A nanobody against a Hyphomicrobiales histidine kinase

The nanobody covers a surface of this histidine kinase built from strands, neighboring helices and loops. Aromatic side chains lie beside glutamates on the strands, while the loops offer mostly charged and polar groups. All structures and binding effects here are computed predictions, not laboratory measurements.

Target sequence: MMLRSALLAALAIALGASAASAGTFPVPDENPIATVSIPDAWEPKAYDGGVEATSNDGAIYIAVEQVKAEDIKSAIEEGIKFFLKSGVDIDAASQKQTETKINGLDAFDLSFAGKDKNGPTNVSLTLVKTNAPGKILMLYYWGSPDGEKANATELQKVSDSIQATK

Starting nanobody: QVQLQESGGGLVQAGGSLRLSCAASGSTFDISVTGWYRQAPGKEREFVAGIKRAGYTAYADSVKGRFTISRDNDTVYLQMNSLKPEDTAVYYCAALFRGGREYPGGTSYWGQGTQVTVSS

The predicted pose of the binder on its target:
């Protein structure tokens, strides 16, 4: 019966550790199809249809937005253009398509390796099915391999926080 | 558009302290993160510390508890205490513009670097 001892120690540690703050964001602000929690230290910023943030060390950019299912092709094209305009030199031969899950939700990931002004980087667009008819959640990711290692815990928490609404 | 000038490097004995400064000039309004990186001979450049516009900080594990980043206006400081020979490196200041929806085309600017040498 180790559960109660671990629970009491975890509760005391969790109260101290839970001083680290994260805000929860509806996506979009009105009639949301999902929510996501992002650390306050990443200074998340809402925009029309979504929320975006950059890690404390500047190495990771994320965004989460709604797209219409009928617009998926154009949304992917605009996402790629966003990375290119942001200065990512994408290696087209590195393209990888993966069916996966984000916090239990069916997802499709389109990933590339490339370079930005800081060196090697990875970019991806992830389409996540929700409960909302005709609407899809799209995740933007742009991060260096070293930044991914340094921010792995926070990235996992963000991913685990993604919840479909009704 | 942004110029970064590091200062404060030098030679110091192990256990000693140094304070690096990074003065930013030019179009600094959109800088989201200012930070310090270092590169030792034969090694890849590594992140040391960063500070966000609102004052949130991040540190590499190797320097936590010994180094403190801070900002006063457009100058970012790195206080380095309890220095070790393995801290010997060229230290670079960097400013990152994140290109969010209003400012696509994120960029980074780097200073010329300042040498820190920690003798045993």
């Amino acid at each position: 019966m180790m559960l109660r001892s671990a629970l009491l120690a975890a509760l005391a540690i969790a109260l101290g550790a839970s001083a680290a703050s994260a805000g929860t964001f509806p996506v979009p602000d009105e009639n949301p199809i999902a929510t996501v929690s992002i650390p306050d230290a990443w200074e998340p910023k809402a925009y029309d249809g979504g929320v975006e943030a950059t890690s404390n060390d500047g190495a990771i950019y994320i965004a989460v937005e709604q797209v219409k299912a009928e617009d998926i092709k154009s949304a992917i094209e605009e996402g790629i253009k966003f990375f290119l305009k942001s200065g990512v030199d994408i290696d087209a031969a590195s393209q990888k398509q993966t069916e996966t899950k984000i916090n239990g939700l069916d997802a499709f990931d389109l990933s590339f390796a490339g370079k930005d002004k800081n060196g090697p980087t990875n970019v991806s667009l992830t389409l996540v099915k929700t409960n909302a008819p005709g609407k899809i959640l799209m995740l933007y990711y742009w991060g260096s391999p070293d930044g991914e290692k340094a921010n792995a815990t926070e990235l996992q928490k963000v991913s685990d926080s993604i919840q479909a609404t009704k | 558009q942004v110029q970064l000038q590091e200062s404060g490097g030098g030679l110091v004995q192990a256990g000693g302290s140094l304070r690096l400064s990074c003065a930013a000039s030019g179009s600094t309004f959109d800088i989201s993160v200012t930070g310090w990186y270092r590169q030792a001979p034969g090694k890849e450049r590594e992140f040391v510390a960063g500070i966000k516009r609102a004052g949130y900080t991040a540190y590499a594990d190797s320097v936590k508890g010994r180094f403190t980043i801070s900002r006063d206006n457009d100058t970012v400081y790195l206080q380095m205490n309890s220095l070790k020979p393995e801290d010997t490196a060229v230290y670079y200041c960097a400013a990152l513009f994140r290109g969010g929806r209003e400012y696509p085309g994120g960029t980074s600017y780097w200073g010329q670097g300042t040498q820190v040498t920690v003798s045993s």

Numbering is sequential along each chain and follows no antibody scheme. Residues belong to the binder unless marked as the target's, and CDR1 to CDR3 are its variable loops. Each round is compared with the parent, the best design so far.

Round 1. Q: The starting design has no reliable pose, so the contacts of Thr107 in CDR3 are unknown. Does changing threonine 107 to asparagine reduce predicted affinity? A: No, it seems to increase, and the variant becomes the parent. Asn107 only grazes target Lys117, too little contact to explain the gain.

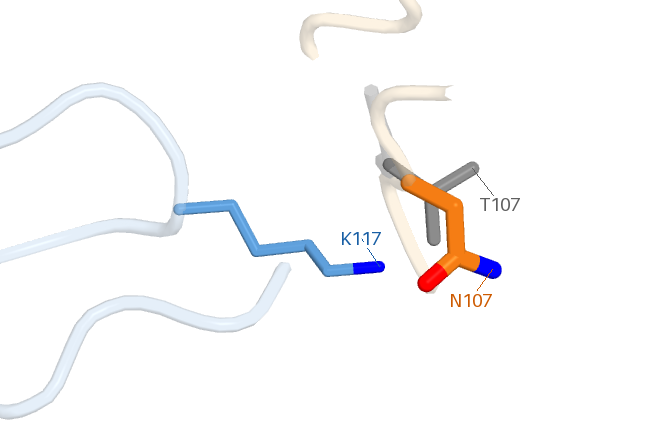
Threonine 107 to asparagine beside target Lys117, with the old side chain gray, the new one orange and target residues blue. Dashes in these pictures mark polar contacts in a single prediction; a bond that most other predictions lack is treated as absent in the text.

Round 2. Q: In CDR3, Arg101 forms a salt bridge with target Glu65, packs against and hydrogen-bonds to target Tyr47, and bonds through its backbone to target Glu52. Gly105 brushes target Lys85 and Ser86. What do arginine 101 to glycine and glycine 105 to glutamine do to predicted affinity? A: They reduce it, and the parent stays. No dependable pose emerges. Losing the arginine's network is a plausible cause, though Gln105 may contribute.

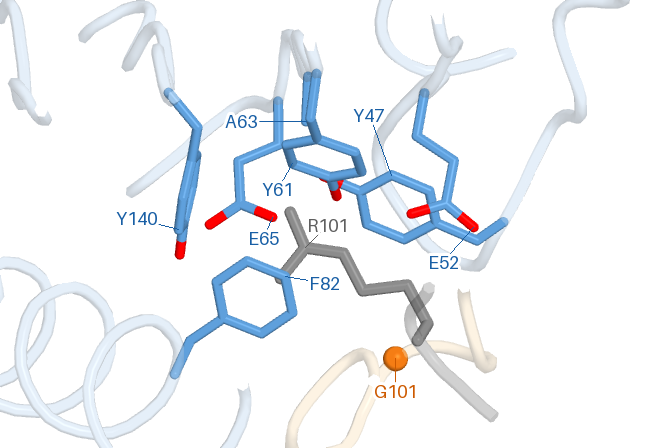
Arginine 101 to glycine, laid onto the parent's pose, near target Tyr47, Glu52 and Glu65.

Round 3. Q: Arg101 still engages target Tyr47, Glu52 and Glu65. Is the arginine 101 to glutamate variant predicted to be a stronger binder than the parent, or a weaker one? A: A weaker one, so it is dropped. Its pose is uncertain. The substitution probably turns attraction to the target's glutamates into repulsion.

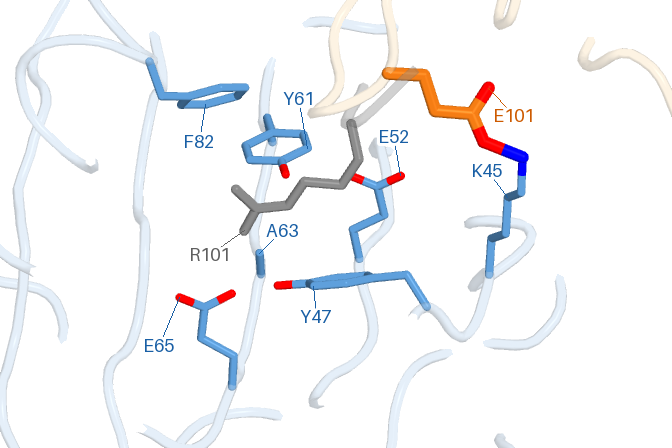
Arginine 101 to glutamate near target Tyr47, Glu52 and Glu65.

Round 4. Q: In CDR3, Gly100 skims target Glu52 and Phe82, and Ser108 hydrogen-bonds to target Asn118. Do glycine 100 to serine and serine 108 to tyrosine reduce modelled affinity? A: No, it seems to increase greatly, and both are kept. Ser100 still makes little contact, but Tyr108 lies against target Lys117 and Asn118. Arg98 gains a hydrogen bond to target Thr54, and Arg101 adds packing with target Phe82 and a bond to target Tyr140. The ring may help seat the loop, though neither substitution is tested alone.

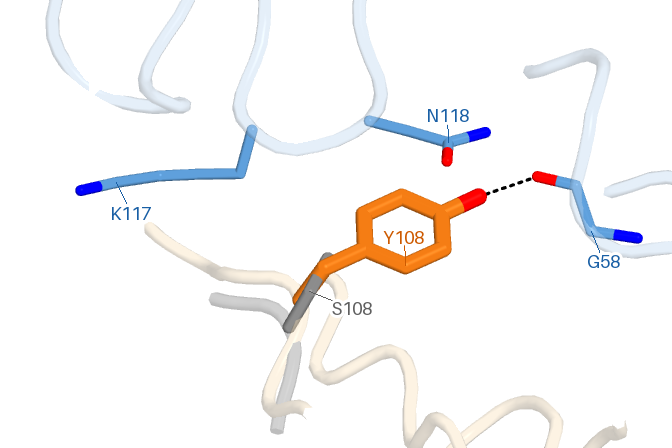
Serine 108 to tyrosine beside target Lys117 and Asn118.

Round 5. Q: Gly105 lightly touches target Lys85 and Ser86. What does glycine 105 to aspartate do to predicted affinity? A: It reduces it sharply, and the parent stays. Asp105 grazes target Lys85 without forming a salt bridge, while Pro104 gains a backbone hydrogen bond to target Ser86. These contacts do not explain the loss; perhaps the loop needs glycine's backbone freedom.

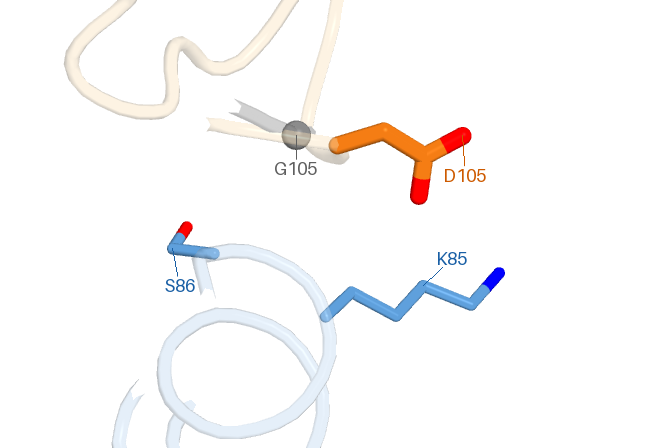
Glycine 105 to aspartate beside target Lys85 and Ser86.

Round 6. Q: Gly105 remains just within reach of target Lys85 and Ser86. Does glycine 105 to proline give a stronger or weaker predicted binder? A: A much weaker one, which is dropped. Pro105 nestles against target Tyr61, Phe82, Ser86 and Trp142, but Pro104 loses its packing with target Phe82, as does Glu102 with target Tyr47. Proline's constrained backbone probably reshapes the loop at its neighbors' expense.

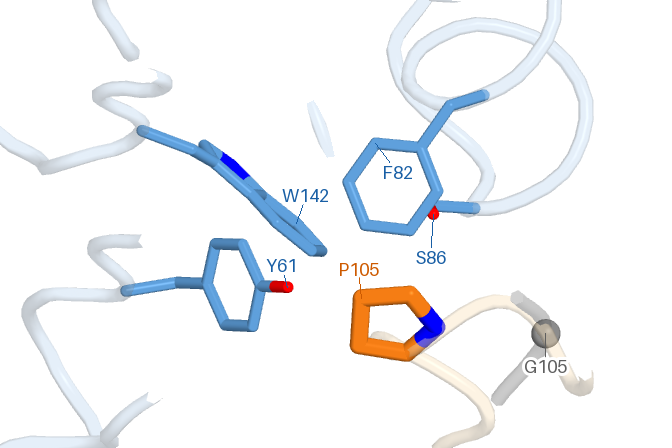
Glycine 105 to proline, with the parent laid onto the new pose, near target Tyr61, Phe82, Ser86 and Trp142.

Round 7. Q: Asn107 grazes target Lys117, and Tyr108 rests on target Lys117 and Asn118. Do asparagine 107 to threonine and tyrosine 108 to serine reduce predicted affinity? A: Yes, it seems to fall steeply, so the parent stays. Both restored residues make only faint contact, and Arg98 trades its bond to target Thr54 for one to the backbone of target Ala59. Ser100, still present, apparently cannot sustain the earlier gains alone.

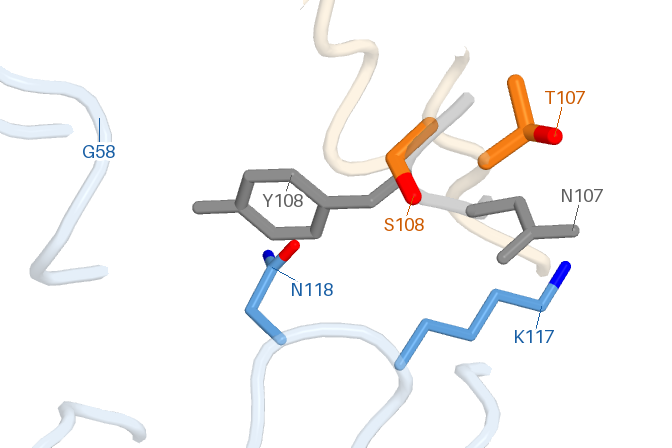
Asparagine 107 to threonine and tyrosine 108 to serine near target Lys117 and Asn118.

Round 8. Q: In CDR3, Glu102 leans on target Tyr47 and hydrogen-bonds to the backbone of target Asp48, while Gly106 brushes target Ser86. What do glutamate 102 to lysine and glycine 106 to alanine do to computed affinity? A: They raise it, and both carry forward. Lys102 finds no steady partner, but Ala106 packs against target Trp142 and hydrogen-bonds through its backbone to target Lys117. The methyl group may suit that ring, and the charge reversal may suit this acidic surface.

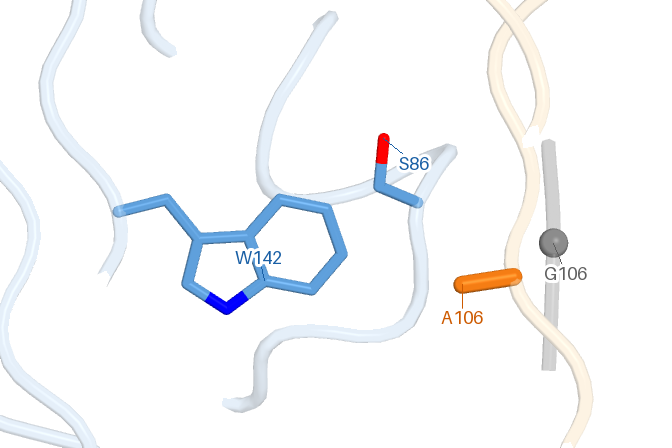
Glycine 106 to alanine beside target Ser86 and Trp142.

Round 9. Q: In CDR2, Lys52 hydrogen-bonds to the backbone of target Trp42 and Thr54 and touches target Glu43 and Asn56. Tyr56 covers target Asp40, Ala41 and Glu43. Do lysine 52 to arginine and tyrosine 56 to valine give a stronger or weaker predicted binder? A: A far weaker one, so neither is kept. The variant has no reliable pose. Arginine may be too bulky for the lysine's niche, or valine too small to replace the ring.

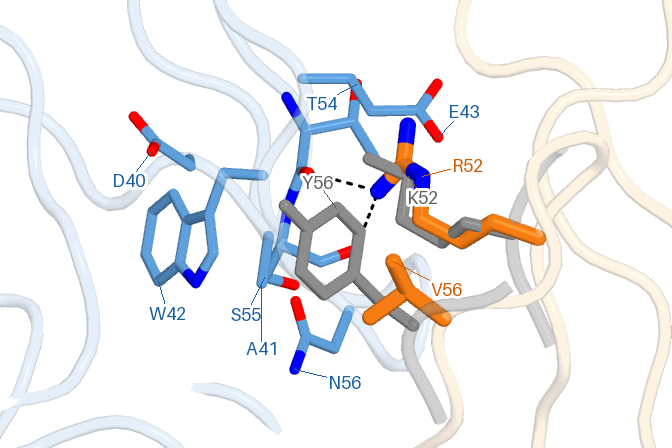
Lysine 52 to arginine and tyrosine 56 to valine near target Asp40, Ala41, Trp42, Glu43 and Thr54.

Round 10. Q: Arg98 in CDR3 lies against target Thr54 and Tyr61, hydrogen-bonding to that threonine and the backbone of target Gly58. Does arginine 98 to glycine reduce predicted affinity? A: Yes, it seems to drop greatly, and the parent stays. Gly98 makes no lasting contact, Leu96 loses its packing with target Gly58, and Ala106 shifts its bond from target Lys117 to target Ser86. The long side chain probably braces CDR3 against the target.

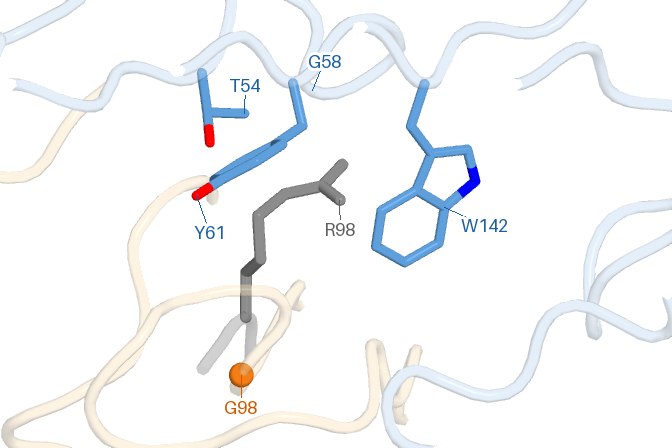
Arginine 98 to glycine near target Thr54, Gly58, Tyr61 and Trp142.

Round 11. Q: Arg101 sits among target Tyr47, Phe82 and Tyr140, bonding to target Glu52, Glu65 and Tyr140. What does arginine 101 to tyrosine do to expected affinity? A: It reduces it greatly, so arginine stays. Tyr101 retains only packing with target Tyr47. A neutral ring apparently cannot replace a side chain that both packs and pairs with an acid.

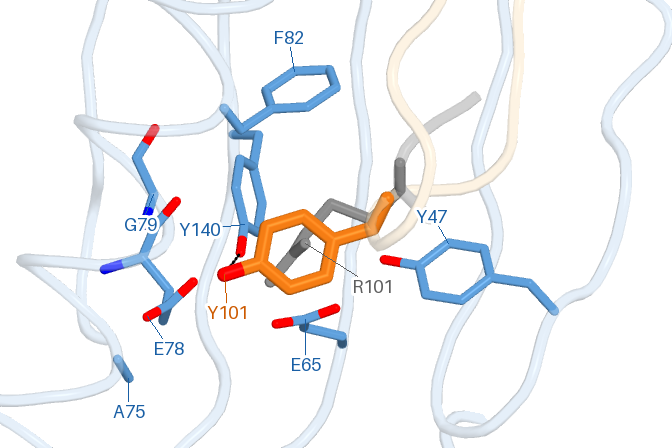
Arginine 101 to tyrosine near target Tyr47, Glu65, Phe82 and Tyr140.

Round 12. Q: Ala106 engages target Lys117 and Trp142, and Tyr108 rests on target Asn118. Do alanine 106 to glycine and tyrosine 108 to aspartate give a stronger or weaker modelled binder? A: A much weaker one, which is dropped. Asp108 hydrogen-bonds to target Asn118, but Gly106 has no steady contact, and Asn107 loses a bond to target Lys117. The new polar contact probably cannot repay the lost packing.

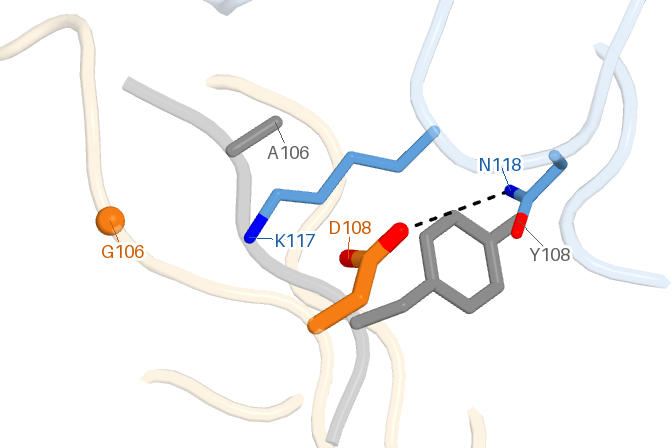
Alanine 106 to glycine and tyrosine 108 to aspartate, with the parent laid onto the new pose, beside target Lys117 and Asn118.

Round 13. Q: Ala54 in CDR2 meets target Glu43 through packing and a backbone hydrogen bond, and Gly105 skims target Lys85 and Ser86. Do alanine 54 to arginine and glycine 105 to proline reduce predicted affinity? A: Yes, it seems to decrease, and the parent stays. Both positions keep their contacts, with no new salt bridge, but Arg98 and Ala106 lose their bonds to target Thr54 and Lys117, respectively. Round 6 makes proline the likelier cause.

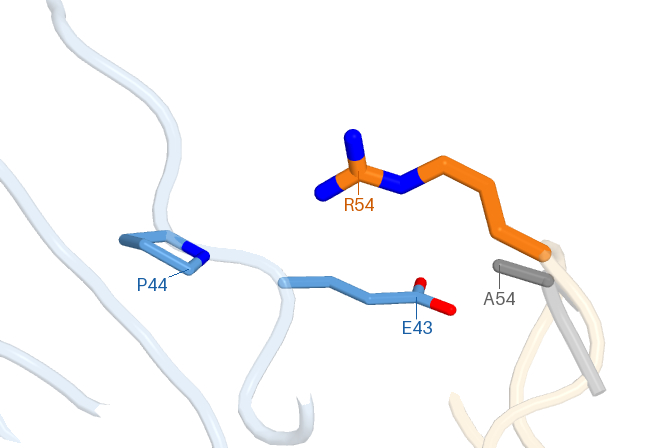
Alanine 54 to arginine beside target Glu43 and Pro44.

Round 14. Q: Neither Ser32 in CDR1 nor Tyr103 in CDR3 touches the target consistently. What do serine 32 to lysine and tyrosine 103 to aspartate do to predicted affinity? A: They raise it, and both are kept. Neither new residue makes steady contact, so the effect seems indirect. Val33 gains packing with target Asp57, framework Arg45 bonds to target Asn118, and Lys52 bonds to the backbone of target Ala41, although Ala54 loses its bond to target Glu43.

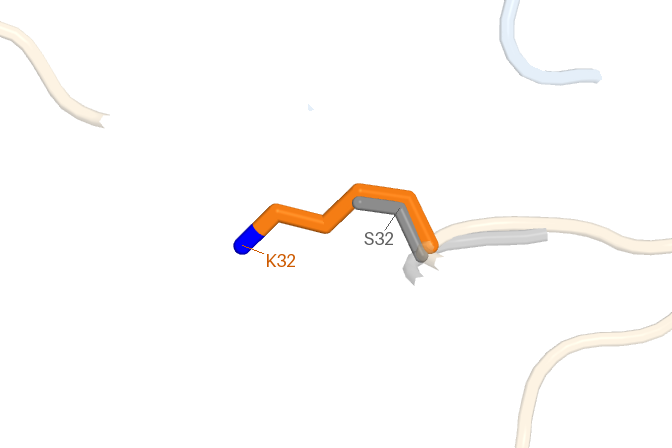
Serine 32 to lysine, with no target residue close enough to draw.

Round 15. Q: Val33 in CDR1 rests on target Asp57 and Gly58, and Arg101 holds its network around target Glu65. Do valine 33 to proline and arginine 101 to asparagine give a stronger or weaker predicted binder? A: A far weaker one, and the parent stays. No dependable pose remains. Asparagine lacks arginine's reach and charge, a likely cause, though Pro33 may also disturb CDR1.

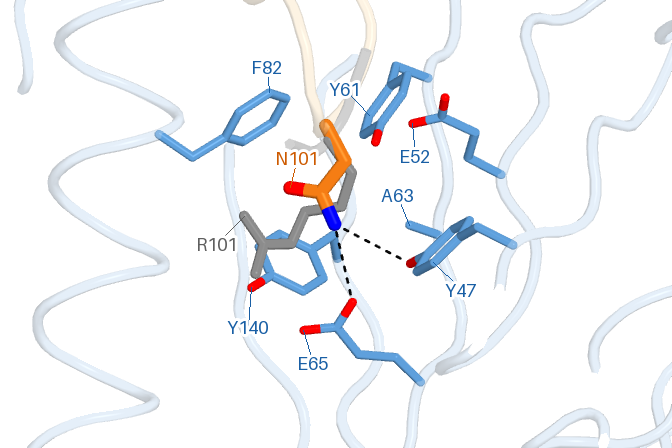
Arginine 101 to asparagine near target Tyr47, Glu65, Phe82 and Tyr140.

The best design comes from round 14 and is predicted to bind far better than the start, with a confidently modelled interface. It carries Lys32, Ser100, Lys102, Asp103, Ala106, Asn107 and Tyr108.

Final nanobody: QVQLQESGGGLVQAGGSLRLSCAASGSTFDIKVTGWYRQAPGKEREFVAGIKRAGYTAYADSVKGRFTISRDNDTVYLQMNSLKPEDTAVYYCAALFRGSRKDPGANYYWGQGTQVTVSS

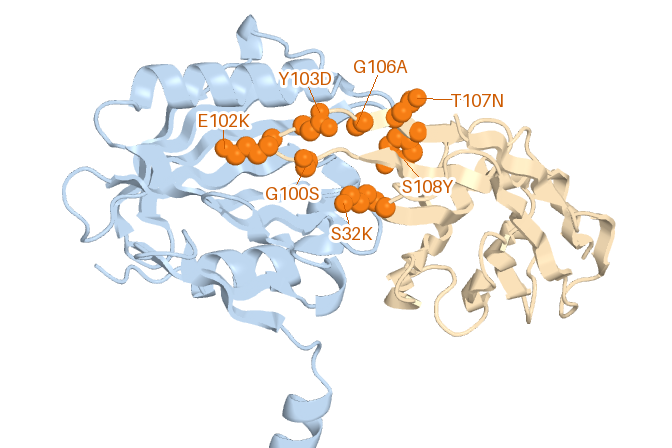
The final complex, with the target pale blue, the binder pale orange and side chains that differ from the start as orange spheres.

For this target, the predictions favor long, positively charged anchors in CDR3: Arg101 reaching target Glu65 among aromatic rings, and Arg98 against target Thr54, Tyr61 and Trp142. They also favor flexible glycine at 105, a small nonpolar side chain at 106 against target Trp142, and an aromatic ring at 108 over target Asn118. In CDR2, they favor Lys52 bonding to the target backbone and Tyr56 covering the adjacent helix. Support for positions 52, 56, 106 and 108 comes from paired substitutions and is less certain.

The predictions disfavor replacing either anchoring arginine, putting aspartate or proline at 105, and stripping the packing from 106 and 108 together. Extra contacts at one position need not improve predicted binding if the rest of the loop loses its own.